The target is shikimate kinase from Coxiella burnetii.

Target sequence: MKKNLTNIYLIGPMGAGKTSVGSQLAKLTKRILYDSDKEIEKRTGADIAWIFEMEGEAGFRRREREMIEALCKLDNIILATGGGVVLDEKNRQQISETGVVIYLTASIDTQLKRIGQKGEMRRPLFIKNNSKEKLQQLNEIRKPLYQAMADLVYPTDDLNPRQLATQILVDIKQTYSDL

Starting antibody Fv, numbered sequentially along each chain: VH: EVQLVQSGAEVKKPGASVKVSCKASGYNILRSALYWVRQAPGQGLEWIGEIFPSEGDTNFNEKFKSRATLTVDTSTSTAYLELSSLRSEDTAVYYCARGFLAGYWGQGTLVTVSS VL: DIQMTQSPSSLSASVGDRVTITCKASQNVGYRLAWFQQKPGKAPKGLIRSATSLLSGVPSRFSGSGSGTDFTLTISSLQPEDFATYYCQQRYGLVITFGQGTKVEIK

Co-folded model of the target and the binder:
Amino acid sequence: MKKNLTNIYLIGPMGAGKTSVGSQLAKLTKRILYDSDKEIEKRTGADIAWIFEMEGEAGFRRREREMIEALCKLDNIILATGGGVVLDEKNRQQISETGVVIYLTASIDTQLKRIGQKGEMRRPLFIKNNSKEKLQQLNEIRKPLYQAMADLVYPTDDLNPRQLATQILVDIKQTYSDL
Amino acid sequence: EVQLVQSGAEVKKPGASVKVSCKASGYNILRSALYWVRQAPGQGLEWIGEIFPSEGDTNFNEKFKSRATLTVDTSTSTAYLELSSLRSEDTAVYYCARGFLAGYWGQGTLVTVSS
Amino acid sequence: DIQMTQSPSSLSASVGDRVTITCKASQNVGYRLAWFQQKPGKAPKGLIRSATSLLSGVPSRFSGSGSGTDFTLTISSLQPEDFATYYCQQRYGLVITFGQGTKVEIK
Repeated sequence: MKKNLTNIYLIGPMGAGKTSVGSQLAKLTKRILYDSDKEIEKRTGADIAWIFEMEGEAGFRRREREMIEALCKLDNIILATGGGVVLDEKNRQQISETGVVIYLTASIDTQLKRIGQKGEMRRPLFIKNNSKEKLQQLNEIRKPLYQAMADLVYPTDDLNPRQLATQILVDIKQTYSDL
Repeated sequence: EVQLVQSGAEVKKPGASVKVSCKASGYNILRSALYWVRQAPGQGLEWIGEIFPSEGDTNFNEKFKSRATLTVDTSTSTAYLELSSLRSEDTAVYYCARGFLAGYWGQGTLVTVSS
Repeated sequence: DIQMTQSPSSLSASVGDRVTITCKASQNVGYRLAWFQQKPGKAPKGLIRSATSLLSGVPSRFSGSGSGTDFTLTISSLQPEDFATYYCQQRYGLVITFGQGTKVEIK
């Protein structure tokens, strides 16, 4: 029978505003917001940087895959995904099969500004004085994956999160009958 | 209401260029990819390429990559397809369409290439 | 590029018939498959996204199934307005490809 595509997924690079836009979407829809990185931290009792240190990237990606699988089984949620979630084909498949995918973009300068305000040490792939080069490298690898997954695309550089969340909902209702 | 309204039919000679417009209304053109498809008489649908207006990135069918240019003018909410070095086999109806897997299409623009 | 092969190329059916159209991808496209309807002289109209989800305003007699490489569009009880050409489309990566189309004609 027809699948129930009830979830709203936010994808995009670190610093693109996924959590702030997701929070506004959750308020407007009365749905629960999940953040996949925070759910991994909650489940393990350790922050992301510590998991990378102890288990490497491969260990973190395994925990991430398990978390995405569990979250995609829920209905009527908002999920702000970690920037690297799209690297795993199974994650891409499960997300796209269970909801509408919103790709949030931001300029490199906006990303750097937002990451600096939130403490870059939480992201072990960032190394002090080469953060811009690292971020550009990550964006180059990941952008084709974000573009291939996205149902809708929104730049966040100059947009108010509540205003953007409102527009996202209008656009979803114009396009998809199940939400 | 989302609408994509395209420019009128064109008749061109081989070797010329054509520029087809697609004006978006009822939504912000920056919010989704916009892609172009053509259909030769009696034939199926052939994807030409797409543009992500917010980032300016384009992706093309390799067949058209050297001859097609996609642009968007955000001040007029209008997308453009320019196809150069036209040949008779470029005779087709050209469509713009909104977004990934989306159901909104322009009405089509017939481009006829004949000597 | 991912090739999409539809079967059959055409079919004849009567009002009330159950119609099935298949689409086969040359490689795994997961769920990233859409179905479109096109009537003569008209632009295509979207029917189904993500292999199985109906777009807004599409009658419930249309359904989609499958994943990976094998997909099916079903019309449970064919109506006069359903005589058209149907296309599948994949977007697993950055390149979009269409099936060659299936023409559904009145018997």

All structures and binding effects described here are computed, not measured.

The variant with tyrosine in place of heavy-chain Phe100 and leucine in place of light-chain Arg91 is predicted to lose a great deal of affinity. In the starting design, heavy-chain Phe100 rests on the target's Ala150 and Asp151, while light-chain Arg91 only grazes its Gln147 and Ala148. The variant cannot be placed reliably on the target, so contacts cannot show which mutation is responsible. The starting design remains the working design.

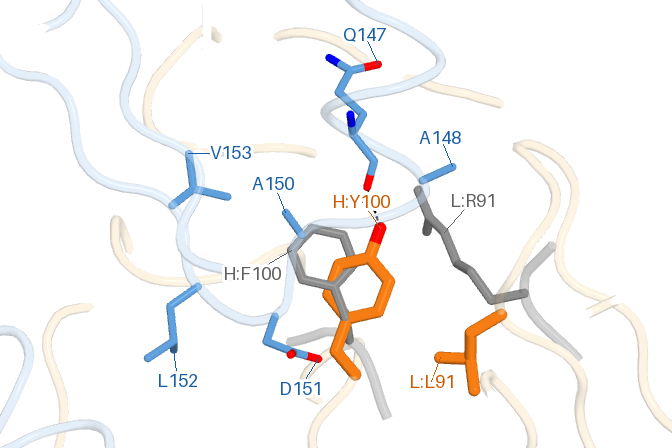
Tyrosine for heavy-chain Phe100 and leucine for light-chain Arg91 near target Gln147, Ala148, Ala150 and Asp151, with old side chains gray, new ones orange and target residues blue. The close-ups each come from a single predicted structure, whose polar contacts are dashed; only those that persist from model to model count as bonds in the text.

The predicted effect of threonine in place of light-chain Leu55 is neutral. Neither side chain at this CDR-L2 position holds a steady contact with the target, which probably explains why a smaller, more polar one matters little.

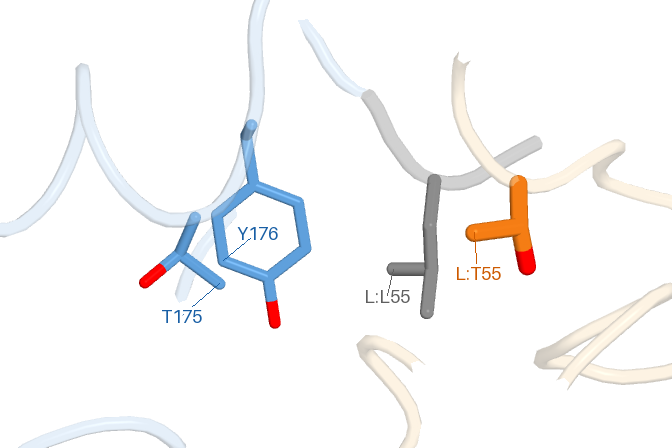
Threonine for light-chain Leu55, near target Thr175 and Tyr176.

Applied together, phenylalanine in place of heavy-chain Tyr27 and tyrosine in place of heavy-chain Phe100 are predicted to be neutral for binding. The first gives up only a faint touch on the target's Gln174, and the second keeps its ring against target Asp151 while leaving Ala150. Since tyrosine is tolerated here, suspicion for the earlier loss shifts toward the light-chain Arg91 mutation.

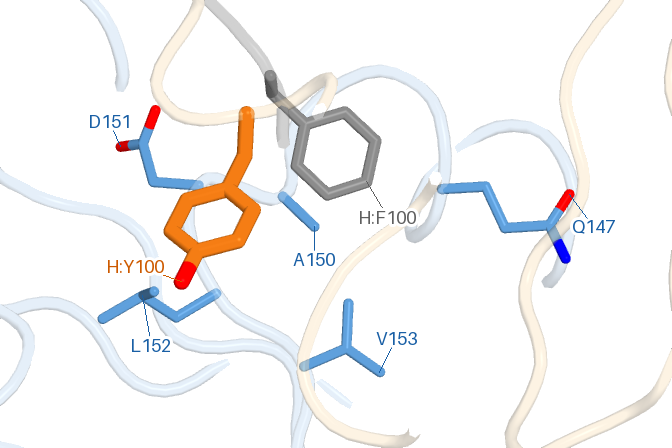
Tyrosine for heavy-chain Phe100, near target Ala150 and Asp151.

With valine in place of light-chain Ser56, predicted binding holds steady. Serine brushes the target's Thr175 and Ser177, whereas valine packs against both and against Tyr176. Extra contact at this helix end and the adjoining loop apparently adds little.

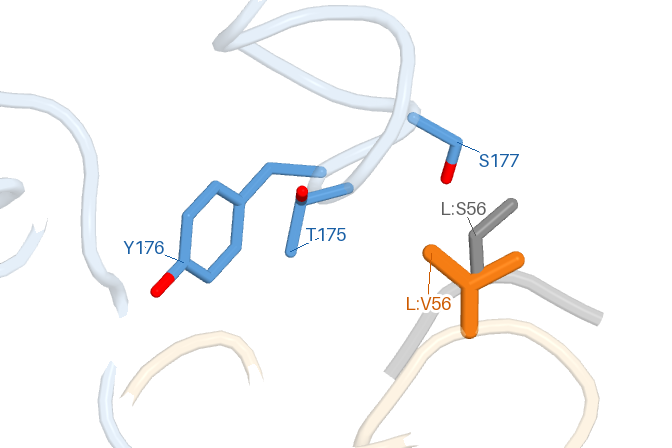
Valine for light-chain Ser56, near target Thr175, Tyr176 and Ser177.

Introducing threonine in place of light-chain Tyr31 and tyrosine in place of light-chain Arg91 should make binding weaker. The tyrosine ring in CDR-L1 covers the target's Gln93 and Glu97, but the shorter threonine reaches only Glu97. The new tyrosine in CDR-L3 merely skims target Ala148, and heavy-chain Phe100 slips off target Ala150. Either mutation could be the cause, though both variants that replace light-chain Arg91 fare poorly.

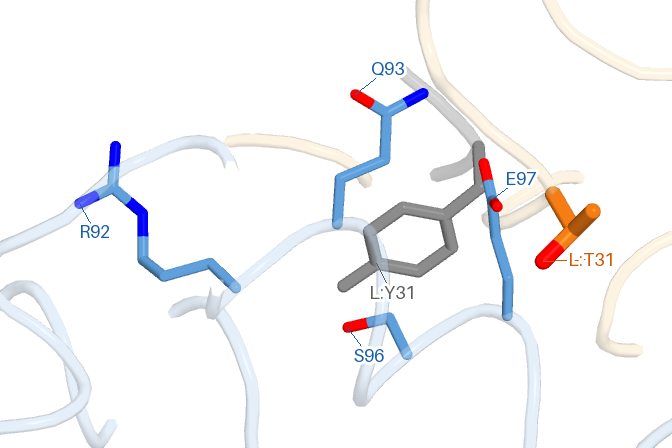
Threonine for light-chain Tyr31, near target Gln93 and Glu97.

With tyrosine in place of heavy-chain Arg31 and threonine in place of heavy-chain Glu55, the binder is predicted to grip the target better. In CDR-H1, tyrosine keeps arginine's backbone hydrogen bond to the target's Val153 and its packing on Tyr154, and extends to Pro155 and Gln167. A flat ring plausibly suits this aromatic and proline surface better than a flexible, charged side chain. In CDR-H2, threonine rests on target Thr105 as glutamate did, while heavy-chain Asn59 gains a hydrogen bond to target Gln147. The credit cannot be divided, and both mutations enter the working design.

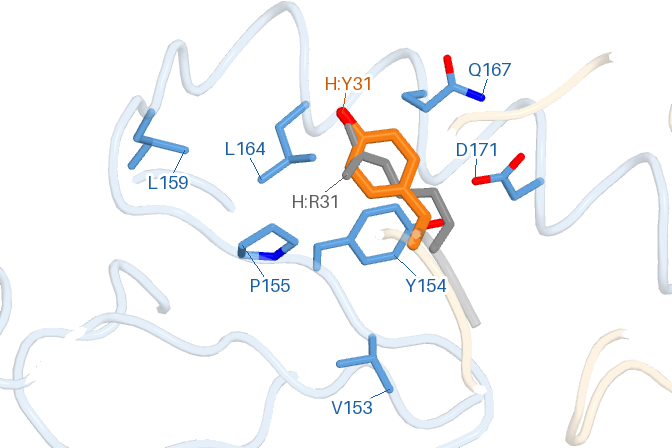
Tyrosine for heavy-chain Arg31, near target Val153, Tyr154, Pro155 and Gln167.

The variant with arginine in place of heavy-chain Tyr104 is predicted to keep its affinity. The CDR-H3 tyrosine hydrogen bonds to the backbone of the target's Gln174, and arginine finds no lasting partner, so that bond seems dispensable. The working design is unchanged.

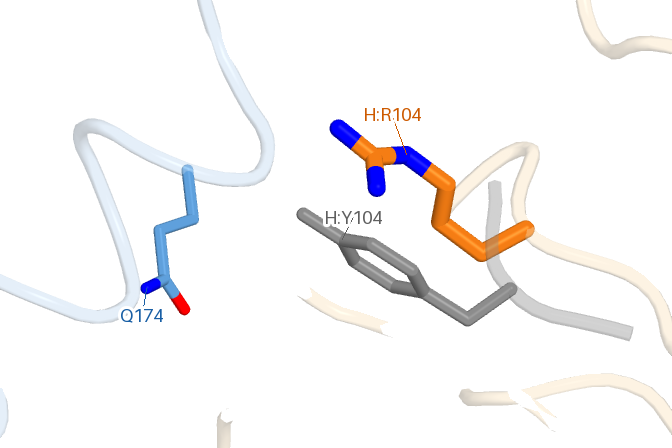
Arginine for heavy-chain Tyr104, near target Gln174.

The computed effect of aspartate in place of heavy-chain Ser32 is favorable. Serine hardly reaches the target's Val153. Aspartate packs on target Leu152, takes over the backbone-to-backbone bond with Val153 from heavy-chain Tyr31, and also hydrogen bonds to that backbone through its side chain. A short carboxylate is a good acceptor for a backbone amide, so it probably anchors CDR-H1 to this strand. The bond from heavy-chain Tyr104 disappears, yet binding is still predicted to improve, and aspartate joins the working design.

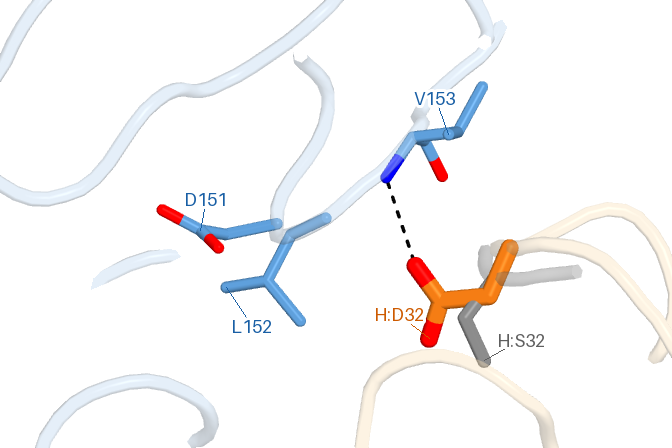
Aspartate for heavy-chain Ser32, near target Asp151, Leu152 and Val153.

Tyrosine in place of light-chain Ser53 is predicted to be neutral for binding. Serine sits just within reach of the target's Lys3 and Leu5, and the larger ring packs on both and on Tyr176. These loop residues near the target's termini may be too mobile to reward the added contact.

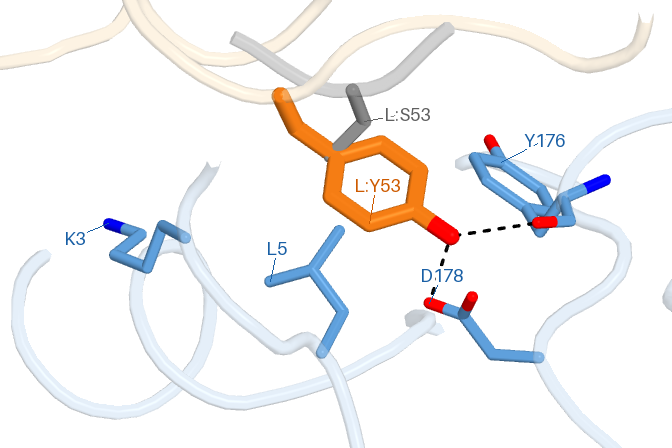
Tyrosine for light-chain Ser53, near target Lys3, Leu5 and Tyr176.

With threonine in place of light-chain Ser56, modelled binding stays level with the working design. Serine now packs on the target's Gln174 and shares a backbone hydrogen bond with Thr175. Threonine keeps the packing but bonds to the backbone of target Lys173 and Gln174 instead, which looks like an even trade.

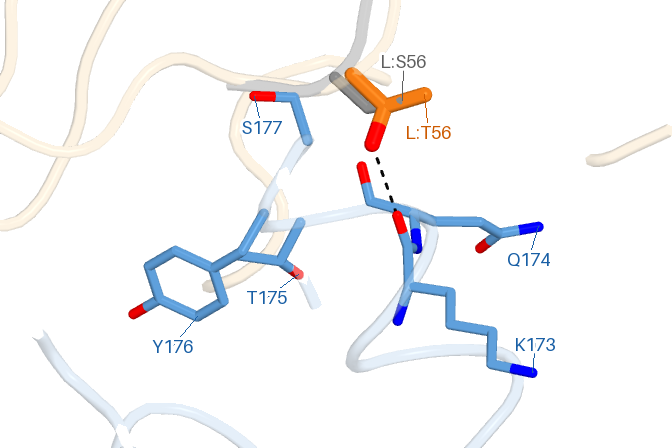
Threonine for light-chain Ser56, near target Lys173, Gln174 and Thr175.

Restoring glutamate in place of heavy-chain Thr55, along with arginine in place of heavy-chain Phe100, should leave binding no different. Glutamate keeps the contact with the target's Thr105, reaches Lys143 and hydrogen bonds to Tyr103 and Gln147. Arginine swaps the ring's packing on target Ala150 and Asp151 for hydrogen bonds to the backbone of Gln147 and Ala148. Heavy-chain Asn59 loses its bond to target Gln147, so gains and losses may cancel.

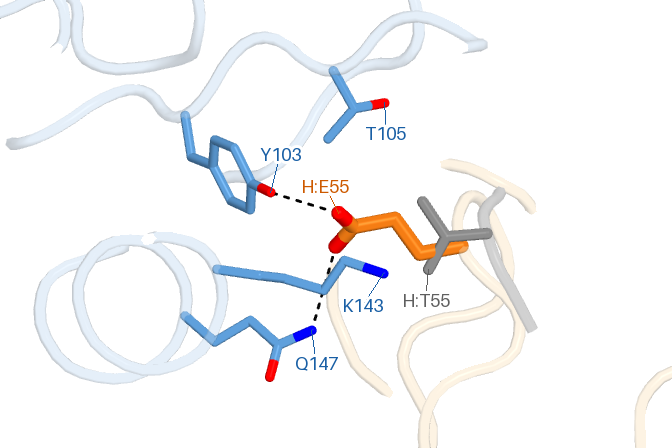
Glutamate for heavy-chain Thr55, near target Tyr103, Thr105, Lys143 and Gln147.

With glutamate in place of heavy-chain Thr55 and tyrosine in place of light-chain Ser53, the binder is expected to grip the target worse, and both are dropped. Glutamate this time only rests on the target's Thr105. Tyrosine spreads over target Lys2, Lys3, Leu5, Tyr176 and Asp178, adding hydrogen bonds to the backbone. However, heavy-chain Asp32 loses its packing on target Leu152 and its side-chain bond to Val153, and light-chain Tyr92 lets go of target Glu89. Each mutation has appeared in a neutral variant, so the combination may shift the binder away from more valuable contacts.

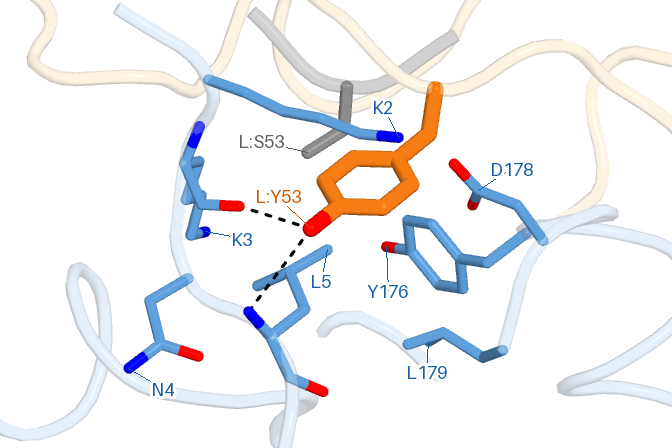
Tyrosine for light-chain Ser53, near target Lys2, Lys3, Leu5, Tyr176 and Asp178.

The variant with threonine in place of light-chain Ser53 is predicted to lose affinity. Threonine packs on the target's Leu5 and Tyr176, more than serine manages. Yet heavy-chain Asp32 gives up the same contacts as in the previous variant, and heavy-chain Arg98 loses its salt bridge to target Asp171. These distant losses are the likelier cause, though the local contacts do not explain how they arise.

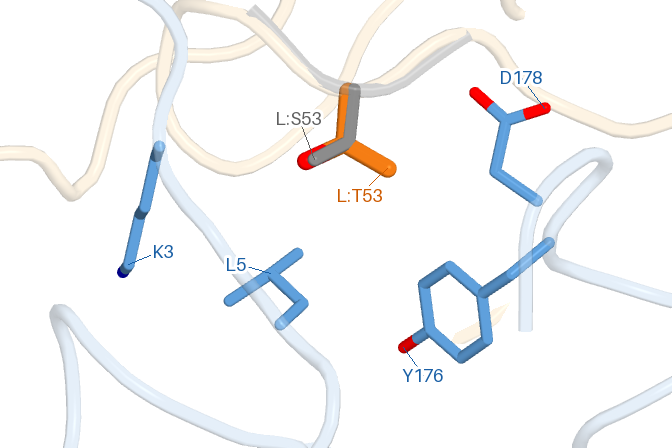
Threonine for light-chain Ser53, near target Lys3, Leu5 and Tyr176.

The predicted effect of glutamate in place of heavy-chain Phe52 and leucine in place of light-chain Thr52 is strongly detrimental. In the working design, the phenylalanine lies against the target's Gln147 and Val153, and the threonine against its Lys2. No dependable arrangement emerges for the variant. Putting a charge where a ring covers a valine could be costly, but neither mutation is tested alone.

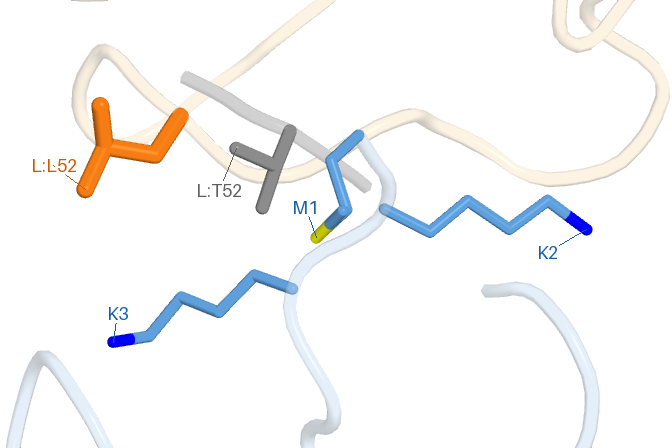
Leucine for light-chain Thr52, near target Met1, Lys2 and Lys3.

Applied to this binder, methionine in place of heavy-chain Ser54 is predicted to be very harmful to binding. Serine hydrogen bonds to the target's Thr105 and packs on Pro155, and methionine keeps only the packing. Heavy-chain Leu30 and Thr55 also come away from these target residues, and light-chain Arg32 loses its salt bridge to target Asp151. The spot seems to need a small hydroxyl side chain, with a long nonpolar one pushing its neighbors off.

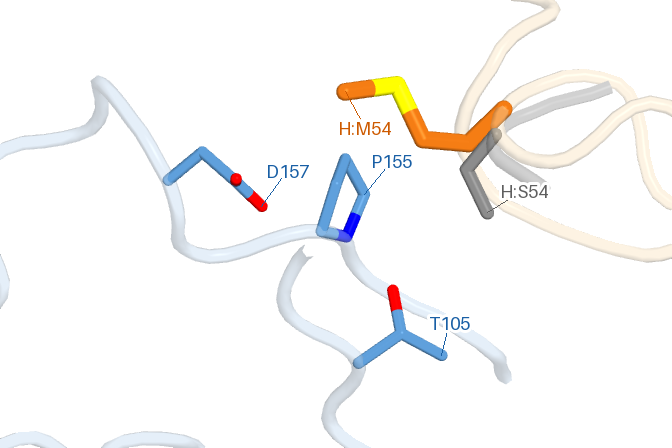
Methionine for heavy-chain Ser54, near target Thr105, Pro155 and Asp157.

With serine in place of heavy-chain Asn59 and glutamate in place of light-chain Tyr92, predicted binding deteriorates sharply. The original side chains hydrogen bond to the target's Gln147 and Glu89 respectively, and neither replacement keeps a stable contact. Serine may be too short, and glutamate may be repelled by target Glu89. Heavy-chain Asp32 and Arg98 again lose contacts. Each of the original bonds has vanished in a neutral variant, so losing just one is unlikely to explain the drop.

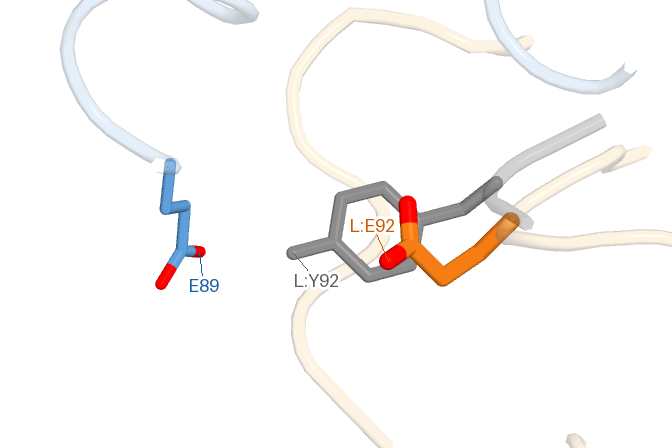
Glutamate for light-chain Tyr92, near target Glu89.

Putting tyrosine in place of heavy-chain Phe52 should make no real difference to binding. The ring still lies on the target's Gln147 and Val153, which suggests that it matters more than the added hydroxyl. Smaller contacts shift elsewhere without net benefit, and phenylalanine stays.

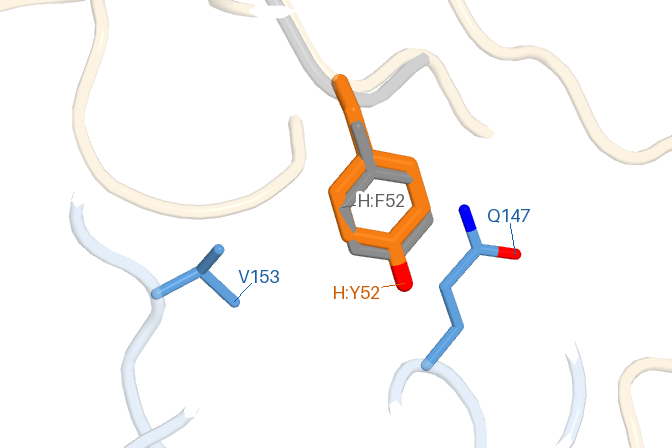
Tyrosine for heavy-chain Phe52, near target Gln147 and Val153.

The best design carries tyrosine in place of Arg31, aspartate in place of Ser32 and threonine in place of Glu55, all in the heavy chain. It is predicted to bind far better than the starting design, and its interface is modelled with confidence.

Final sequence: VH: EVQLVQSGAEVKKPGASVKVSCKASGYNILYDALYWVRQAPGQGLEWIGEIFPSTGDTNFNEKFKSRATLTVDTSTSTAYLELSSLRSEDTAVYYCARGFLAGYWGQGTLVTVSS VL: DIQMTQSPSSLSASVGDRVTITCKASQNVGYRLAWFQQKPGKAPKGLIRSATSLLSGVPSRFSGSGSGTDFTLTISSLQPEDFATYYCQQRYGLVITFGQGTKVEIK

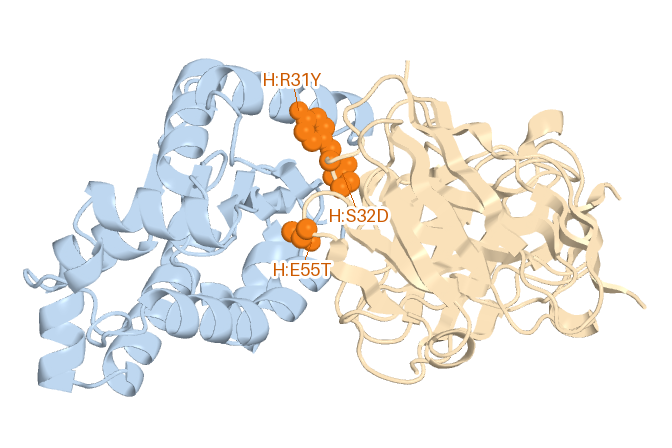
The final complex, with the target pale blue, the binder pale orange and the side chains that differ from the start as orange spheres.

The predictions favor a binder anchored on the target's strand from Leu152 to Pro155. On the heavy chain, that means an aromatic ring at 31, a short hydrogen-bond acceptor at 32, an aromatic ring at 52 and a small hydroxyl at 54 facing target Thr105. Threonine suits heavy-chain 55, although its benefit is never isolated. Around this core, the model favors keeping heavy-chain Asp57 and Asn59 as polar partners for target Lys143 and Gln147, and light-chain Tyr92 beside target Glu89. Positive side chains meet the target's acids, with light-chain Arg32 and Arg49 at Asp151 and heavy-chain Arg98 at Asp171.

The predictions argue against bulk at heavy-chain 54 and, less certainly because the mutations come in pairs, against acids at heavy-chain 52 or light-chain 92 and against replacing light-chain Arg91. Extra contact between CDR-L2 and the target's termini brings no predicted gain, and is best avoided when it comes at the expense of the hold on the strand.